# Nanobody substitutions against a Pseudomonas tail fiber assembly protein

The target is a tail fiber assembly protein from Pseudomonas.

Target sequence: MSYAVCNDRYYQRAVSSKEDVAEGEYFSELPVEIISAPLTNDQILAAAIDKADQLLSLAAIRIAPLQDAVDLKKPDADTSLLNNWKQYRIDVSRVTTQSGFPSEIIWPVEPS

Starting nanobody, numbered sequentially along the chain: EVQLVESGGGLVQAGGSLRLSCVASGITSRLYDMAWYRQPPGNERDWVATIFLLGTDYADSVKGRFTVSRDNAKNTLYLQMNSLEPEDTATYYCWDRIRDIWGQGTLVTVSS

Here is the predicted structure of the unmutated complex.
């Protein structure tokens, strides 16, 4: 079983002989390792928005109890950590304004 | 193709209210990184407000009087303008920063 391999190795197909190989392919008597195609610009954008949404959801979960403690005037309320998480949420919500967005994003660092 | 169409402009007395709409045809996800700008007669376009993935930001001159919001089901961005002043007289434009697309504008005239 021989193969026609596309030059960039995104796919291969079985062929009977070298004559069956099309333009943009090369002949191989053995199967070759196939590599993944690059993401499209739309896929890159969708992945960036999906990550931003996940981080916004995380931030909301972390902010809610911190805000409750401040609102109820608990002695262990941590206003500084609350503000750091709020700033983080703002920074994530505006990652789309970075000059490298969506391909080269500088993600905010989670508060510790 | 994405297109932005503003509406809701008109003549209003000082102290009055007006709501502008910007319909964004061709967007299949929620609206984000969109902004309202205004161009007073004979002047440059000035930033008014921006809506992000989460949250909003406003020019100091409109804070507390103007509110930007979105209805993703209708692909529509809104600008609610309250306590209007003659200096708010301008052509109002919506802008999609990601796609760098402007609407045609809607004229708001505030009379004293």
């Amino acid at each position: 079983m021989s193969y026609a391999v596309c030059n960039d190795r995104y796919y291969q197909r079985a062929v009977s002989s070298k004559e069956d190989v099309a333009e943009g392919e090369y002949f191989s008597e053995l199967p070759v390792e196939i590599i993944s195609a690059p993401l499209t610009n739309d896929q890159i954008l969708a992945a960036a928005i999906d990550k931003a949404d996940q981080l916004l959801s995380l931030a909301a979960i972390r902010i809610a109890p911190l805000q409750d403690a401040v609102d109820l005037k608990k002695p262990d309320a941590d206003t500084s950590l609350l503000n750091n998480w709020k700033q983080y949420r703002i920074d994530v919500s505006r990652v789309t304004t970075q000059s490298g967005f969506p391909s080269e994003i500088i993600w905010p660092v989670e508060p510790s | 193709e994405v297109q932005l169409v503003e509406s809701g402009g008109g003549l209003v007395q000082a102290g009055g209210s007006l709501r502008l709409s910007c319909v964004a045809s061709g967007i299949t996800s929620r609206l984000y990184d969109m902004a309202w700008y205004r161009q007073p007669p004979g002047n440059e376009r000035d930033w008014v407000a921006t809506i992000f993935l989460l949250g909003t930001d406003y020019a100091d001159s409109v804070k507390g009087r103007f509110t930007v919001s979105r209805d993703n089901a209708k692909n529509t961005l809104y600008l609610q303008m309250n306590s209007l002043e003659p200096e708010d007289t301008a052509t109002y434009y919506c802008w999609d920063r990601i796609r760098d697309i402007w609407g045609q504008g809607t004229l708001v005239t505030v009379s004293s």

All structures and binding outcomes here are computed predictions, and none has been measured.

## R30N + L54H

Binder R30 (CDR1) forms a salt bridge with target D53, while binder L54 (CDR2) packs against target L56 and R89. With R30N + L54H, predicted binding stays put, and the starting design remains the parent. H54 keeps the leucine's contacts, but N30 finds no stable partner. The salt bridge may be dispensable, or its loss may be offset.

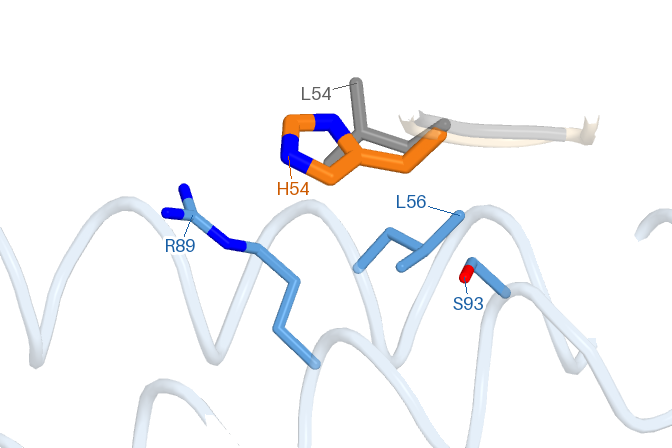
L54H beside target L56, R89 and S93, with the old side chain gray, the new one orange and target residues blue. The close-ups each come from a single predicted structure, whose polar contacts are dashed; the text goes by what most predictions agree on, which may be fewer bonds.

## R30Y

This substitution alone replaces the binder arginine paired with target D53. It makes the binder bind worse in the prediction. No reliable pose emerges. Since the N30 mutant also lacks the charge, aromatic bulk may be the greater problem.

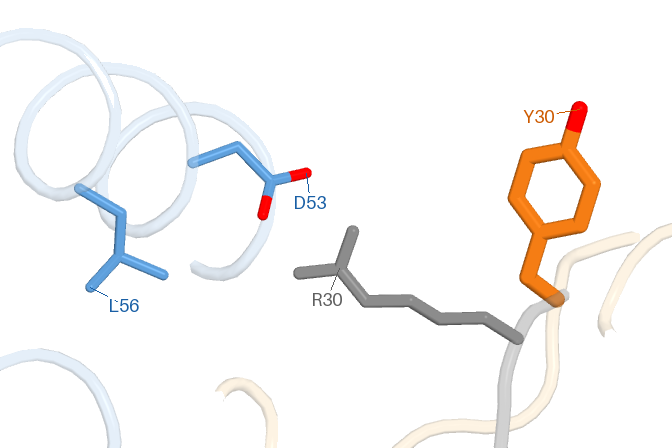
R30Y with target D53 and L56.

## Y32W + F52R

Binder Y32 (CDR1) rests on target I49 and T96, and binder F52 (CDR2) on target R94 and T97. With both substitutions, the binder is expected to fall far below the parent. Its placement is uncertain. Tryptophan may crowd the site, and R52 may be repelled by target R94, but the effects cannot be separated.

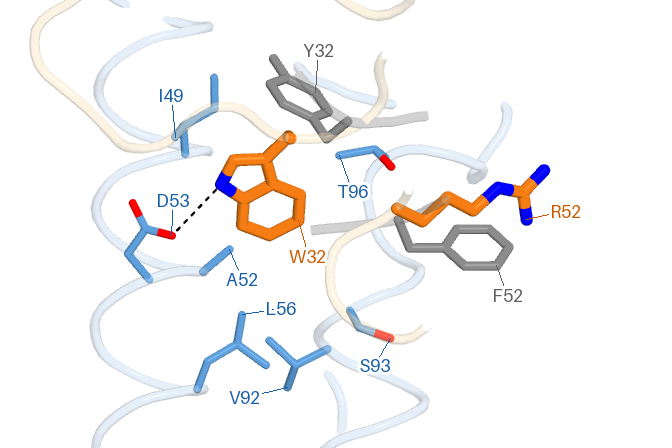
Y32W + F52R with target I49, A52, D53, L56, V92, S93 and T96.

## D57G

Binder D57 (CDR2) only grazes target R94. With D57G, predicted binding drops sharply, and no dependable pose is found. So slight a contact does not explain the loss. Glycine may loosen the CDR2 region or remove a longer-range attraction to the arginine.

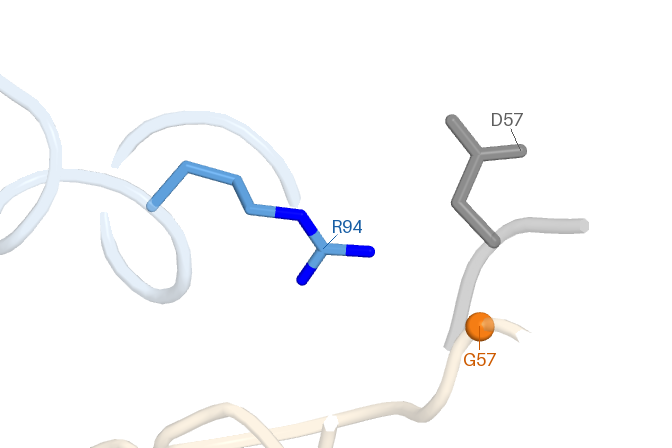
D57G with target R94.

## F52R + L53H

Binder F52 lies against target R94 and T97. Its neighbor L53 packs on target I49, S93 and T96, with a backbone hydrogen bond to S93. The pair of substitutions makes modelled binding far worse and leaves the pose unresolved. Both R52 mutants fare badly, consistent with charge repulsion, though neither isolates it.

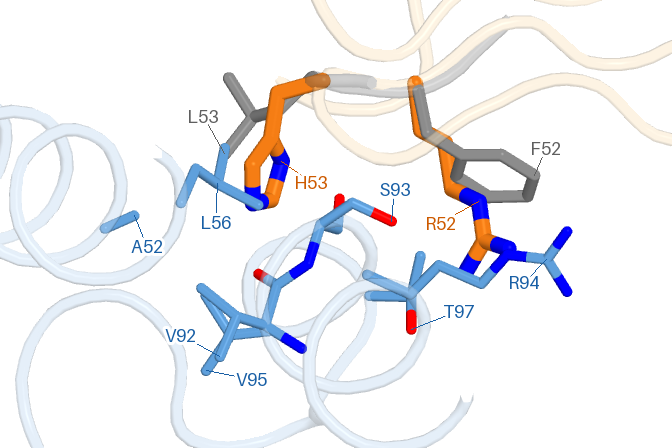
F52R + L53H laid onto the parent's pose, with target A52, L56, V92, S93, R94, V95 and T97.

## D33N

Binder D33 (CDR1) packs on and hydrogen-bonds to target T96. As long as it carries D33N, the binder is predicted to underperform the parent. N33 keeps these contacts and adds a bond to that threonine's backbone, while binder Y32 loses it and binder I98 gains target L45. The contacts give no clear explanation, so the negative charge itself may matter.

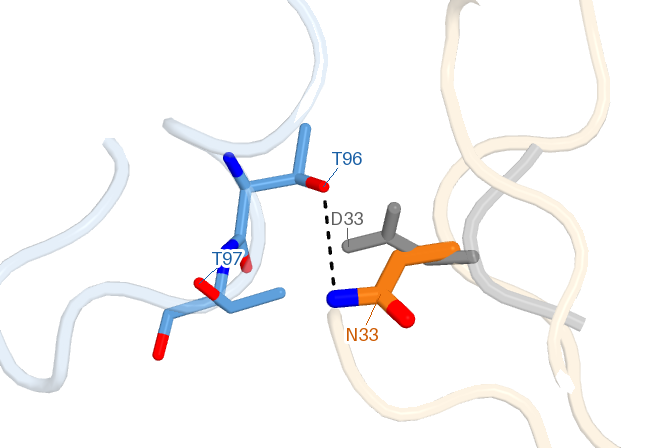
D33N with target T96 and T97.

## F52Y

F52Y adds a hydroxyl to the binder ring that meets target R94 and T97. Computed binding holds level, and the parent is retained. Y52 packs on the same residues, suggesting that the ring does the work.

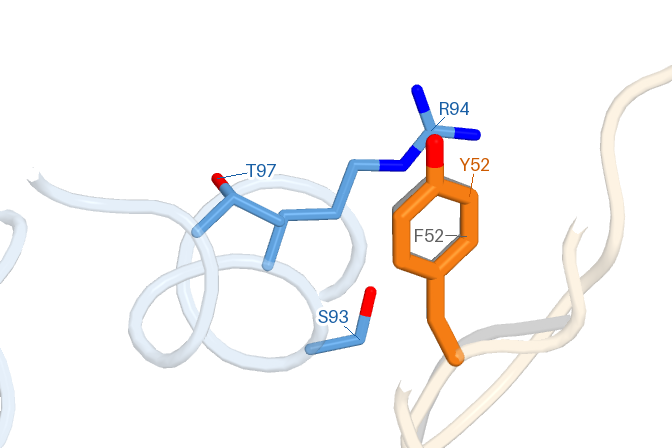
F52Y with target S93, R94 and T97.

## F52L

Here leucine replaces the binder phenylalanine lying on target R94 and T97. The substitution makes the binder a weaker predicted partner, with no trustworthy pose. Hydrophobicity alone seems insufficient, perhaps because a flat aromatic face suits the target arginine better than a branched chain does.

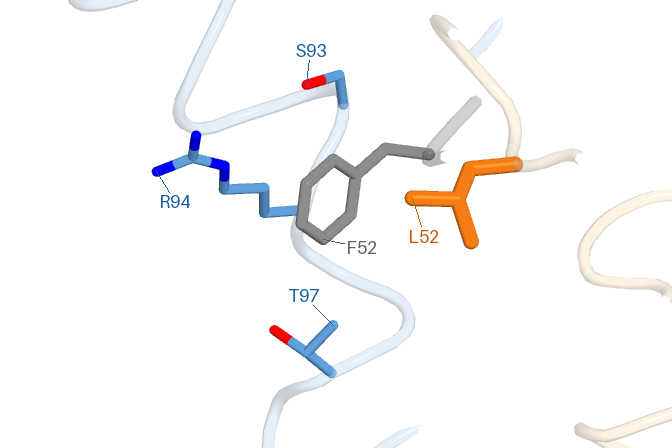
F52L with target S93, R94 and T97.

## F52L + D57Q

Both binder positions border target R94, F52 closely and D57 marginally. With this pair, the binder is expected to trail the parent by a wide margin. Its pose is unsettled. The loss exceeds that of F52L alone and, together with D57G, suggests that an acid at binder position 57 is useful.

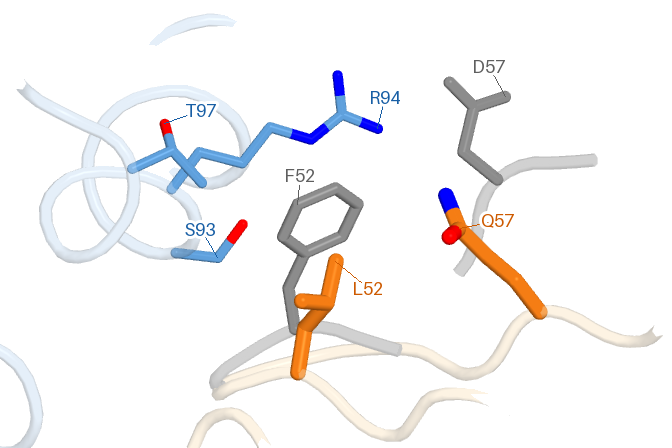
F52L + D57Q with target S93, R94 and T97.

## L53Q

Binder L53 sits on target I49, S93 and T96. With L53Q, predicted binding is about unchanged, and the parent stays. The pose shifts, however, leaving Q53 just brushing target L56 and S93. Binder R30 trades its salt bridge for a backbone hydrogen bond, and binder Y32 loses its packing. New contacts from binder L31 to target I49 and A52 may compensate.

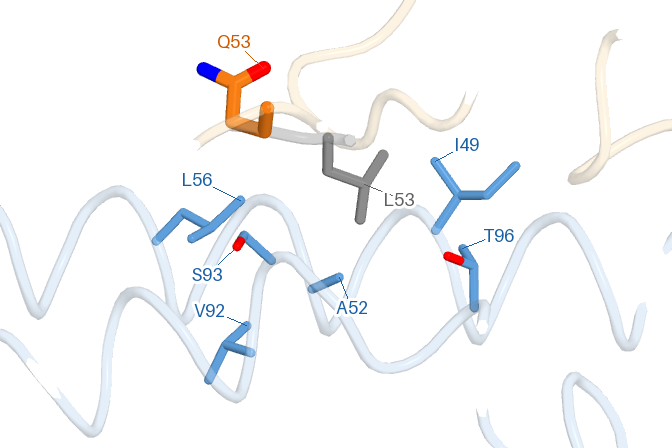
L53Q with target I49, A52, L56, V92, S93 and T96.

## Y32P + D57E

Binder Y32 covers target I49 and T96, while binder D57 hardly reaches target R94. These substitutions improve predicted binding, and the mutant becomes the parent. E57 forms a salt bridge with target R94, plausibly through its longer reach. P32 only skims target I49 but may stiffen CDR1, and binder S29 and I98 gain packing on target A46 and L45, respectively. Neither substitution can be credited alone.

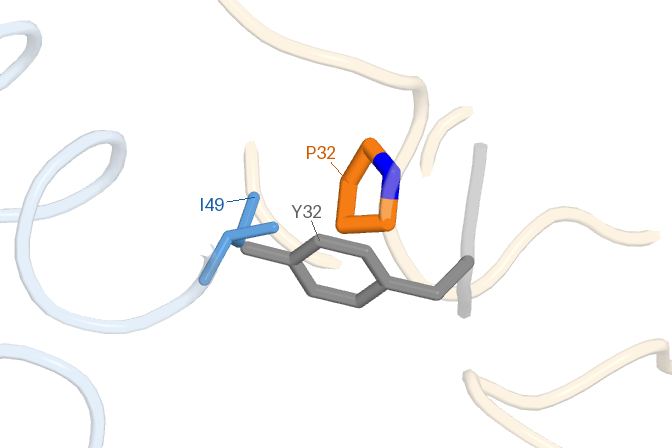
Y32P with target I49, the old binder laid onto the new pose.

## F52Y on the P32/E57 parent

Binder F52 still contacts target R94 and T97 in this parent. With F52Y included, the binder is predicted to track the parent closely, and the substitution is not kept. The packing is unchanged, again suggesting that the hydroxyl adds little.

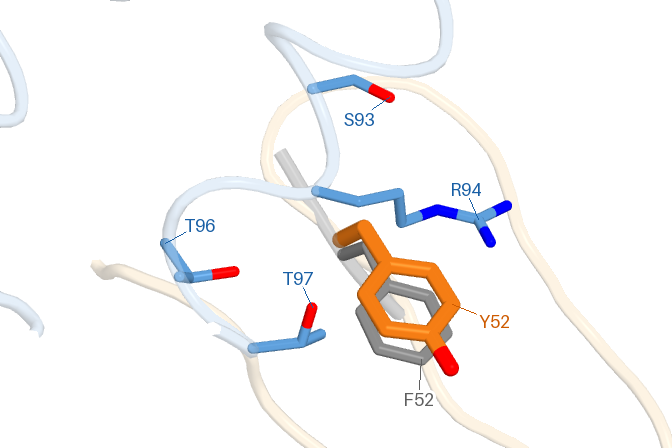
F52Y with target S93, R94, T96 and T97.

## D33Y + L54W

Binder D33 hydrogen-bonds to target T96, and binder L54 leans on target R89. With D33Y + L54W, modelled binding falls steeply. No convincing pose remains. Losing the acid could be responsible, as could crowding by either large ring.

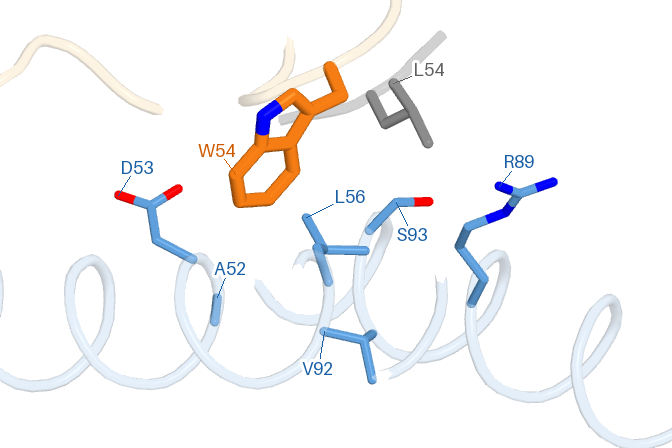
L54W with target A52, D53, L56, R89, V92 and S93.

## D33G + L54F

This mutant alters the same binder residues, D33 at target T96 and L54 at target R89. The substitutions make the binder bind worse in the model. G33 has no lasting contact, whereas F54 packs on target L56 and R89 and bonds to S93 through the backbone. Given the D33N result, losing the aspartate is the likelier cause, though it is not isolated here.

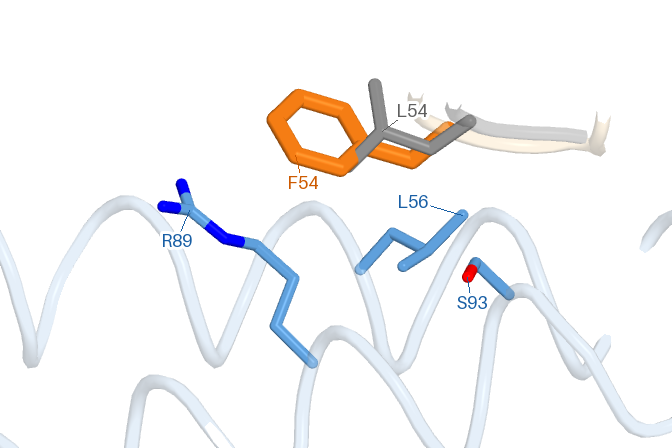
L54F with target L56, R89 and S93.

## S29G + R97I

Binder S29 (CDR1) packs on target A46, and binder R97 (CDR3) hydrogen-bonds to the backbone of target T96. With both substitutions, the binder is expected to outbind the parent, and both are carried forward. G29 scarcely meets target A46, and I97 makes no persistent contact. Binder T28, however, now packs on and hydrogen-bonds to target D42. Glycine may let CDR1 settle there, although the pair is not separated.

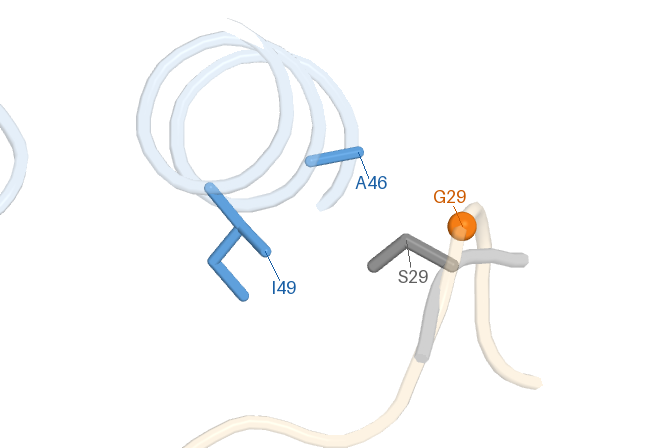
S29G with target A46 and I49.

## L54Y

Binder L54 packs against target L56 and R89. With L54Y, predicted binding goes up, and the substitution is kept. Y54 retains that packing, extends it to target I90 and hydrogen-bonds to target R89, with backbone bonds to target S93 and R94. Tyrosine probably suits this patch by combining a broad ring with a polar tip.

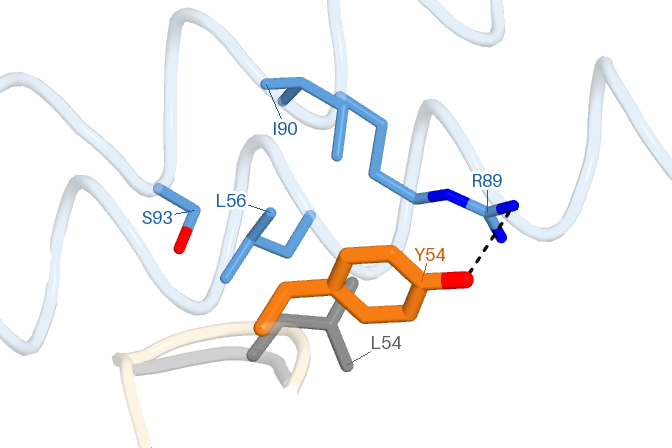
L54Y with target L56, R89, I90 and S93.

## The resulting design

The best design carries S29G + Y32P + L54Y + D57E + R97I. It is predicted to bind far better than the starting nanobody, with a confidently modelled interface.

Final sequence: EVQLVESGGGLVQAGGSLRLSCVASGITGRLPDMAWYRQPPGNERDWVATIFLYGTEYADSVKGRFTVSRDNAKNTLYLQMNSLEPEDTATYYCWDIIRDIWGQGTLVTVSS

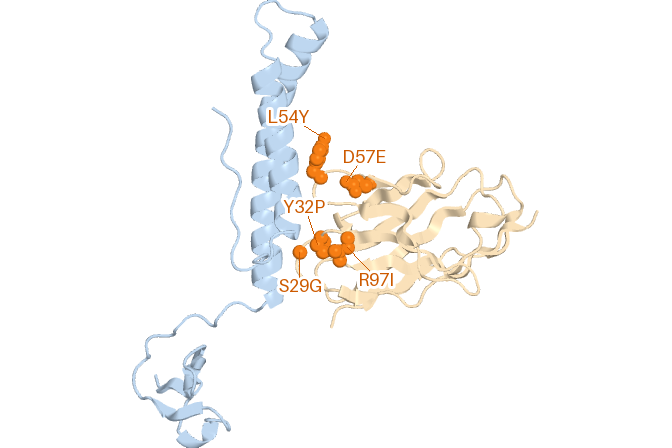
The final complex, with the target pale blue, the binder pale orange and side chains that differ from the start as orange spheres.

## What the predictions favor

The target offers a mostly helical surface, with an arginine-bearing side met by CDR2. There the predictions favor an aromatic ring at binder position 52 against target R94, and tyrosine at binder 54 against target L56, R89 and I90. Binder L53 packs on target S93 and T96, although glutamine is tolerated in a shifted pose. Aspartate is preferred at binder 33, facing target T96. An acid is also favored at binder 57, even though its salt bridge is not among the final design's main contacts.

Across the site, binder T28 supplies hydrogen bonds and binder R99 a positive charge to target D42. Binder R30 pairs with target D53, and hydrophobic binder I98 covers target L45, T96 and F101. Binder G29, P32 and I97 contribute little direct contact and are supported only in their pairs.

The predictions argue against removing the acid at binder 33 or 57, replacing the ring at binder 52, or placing tyrosine at binder 30. Tryptophan at binder 32 or 54 and histidine at binder 53 are suspect, but each appears only alongside another substitution.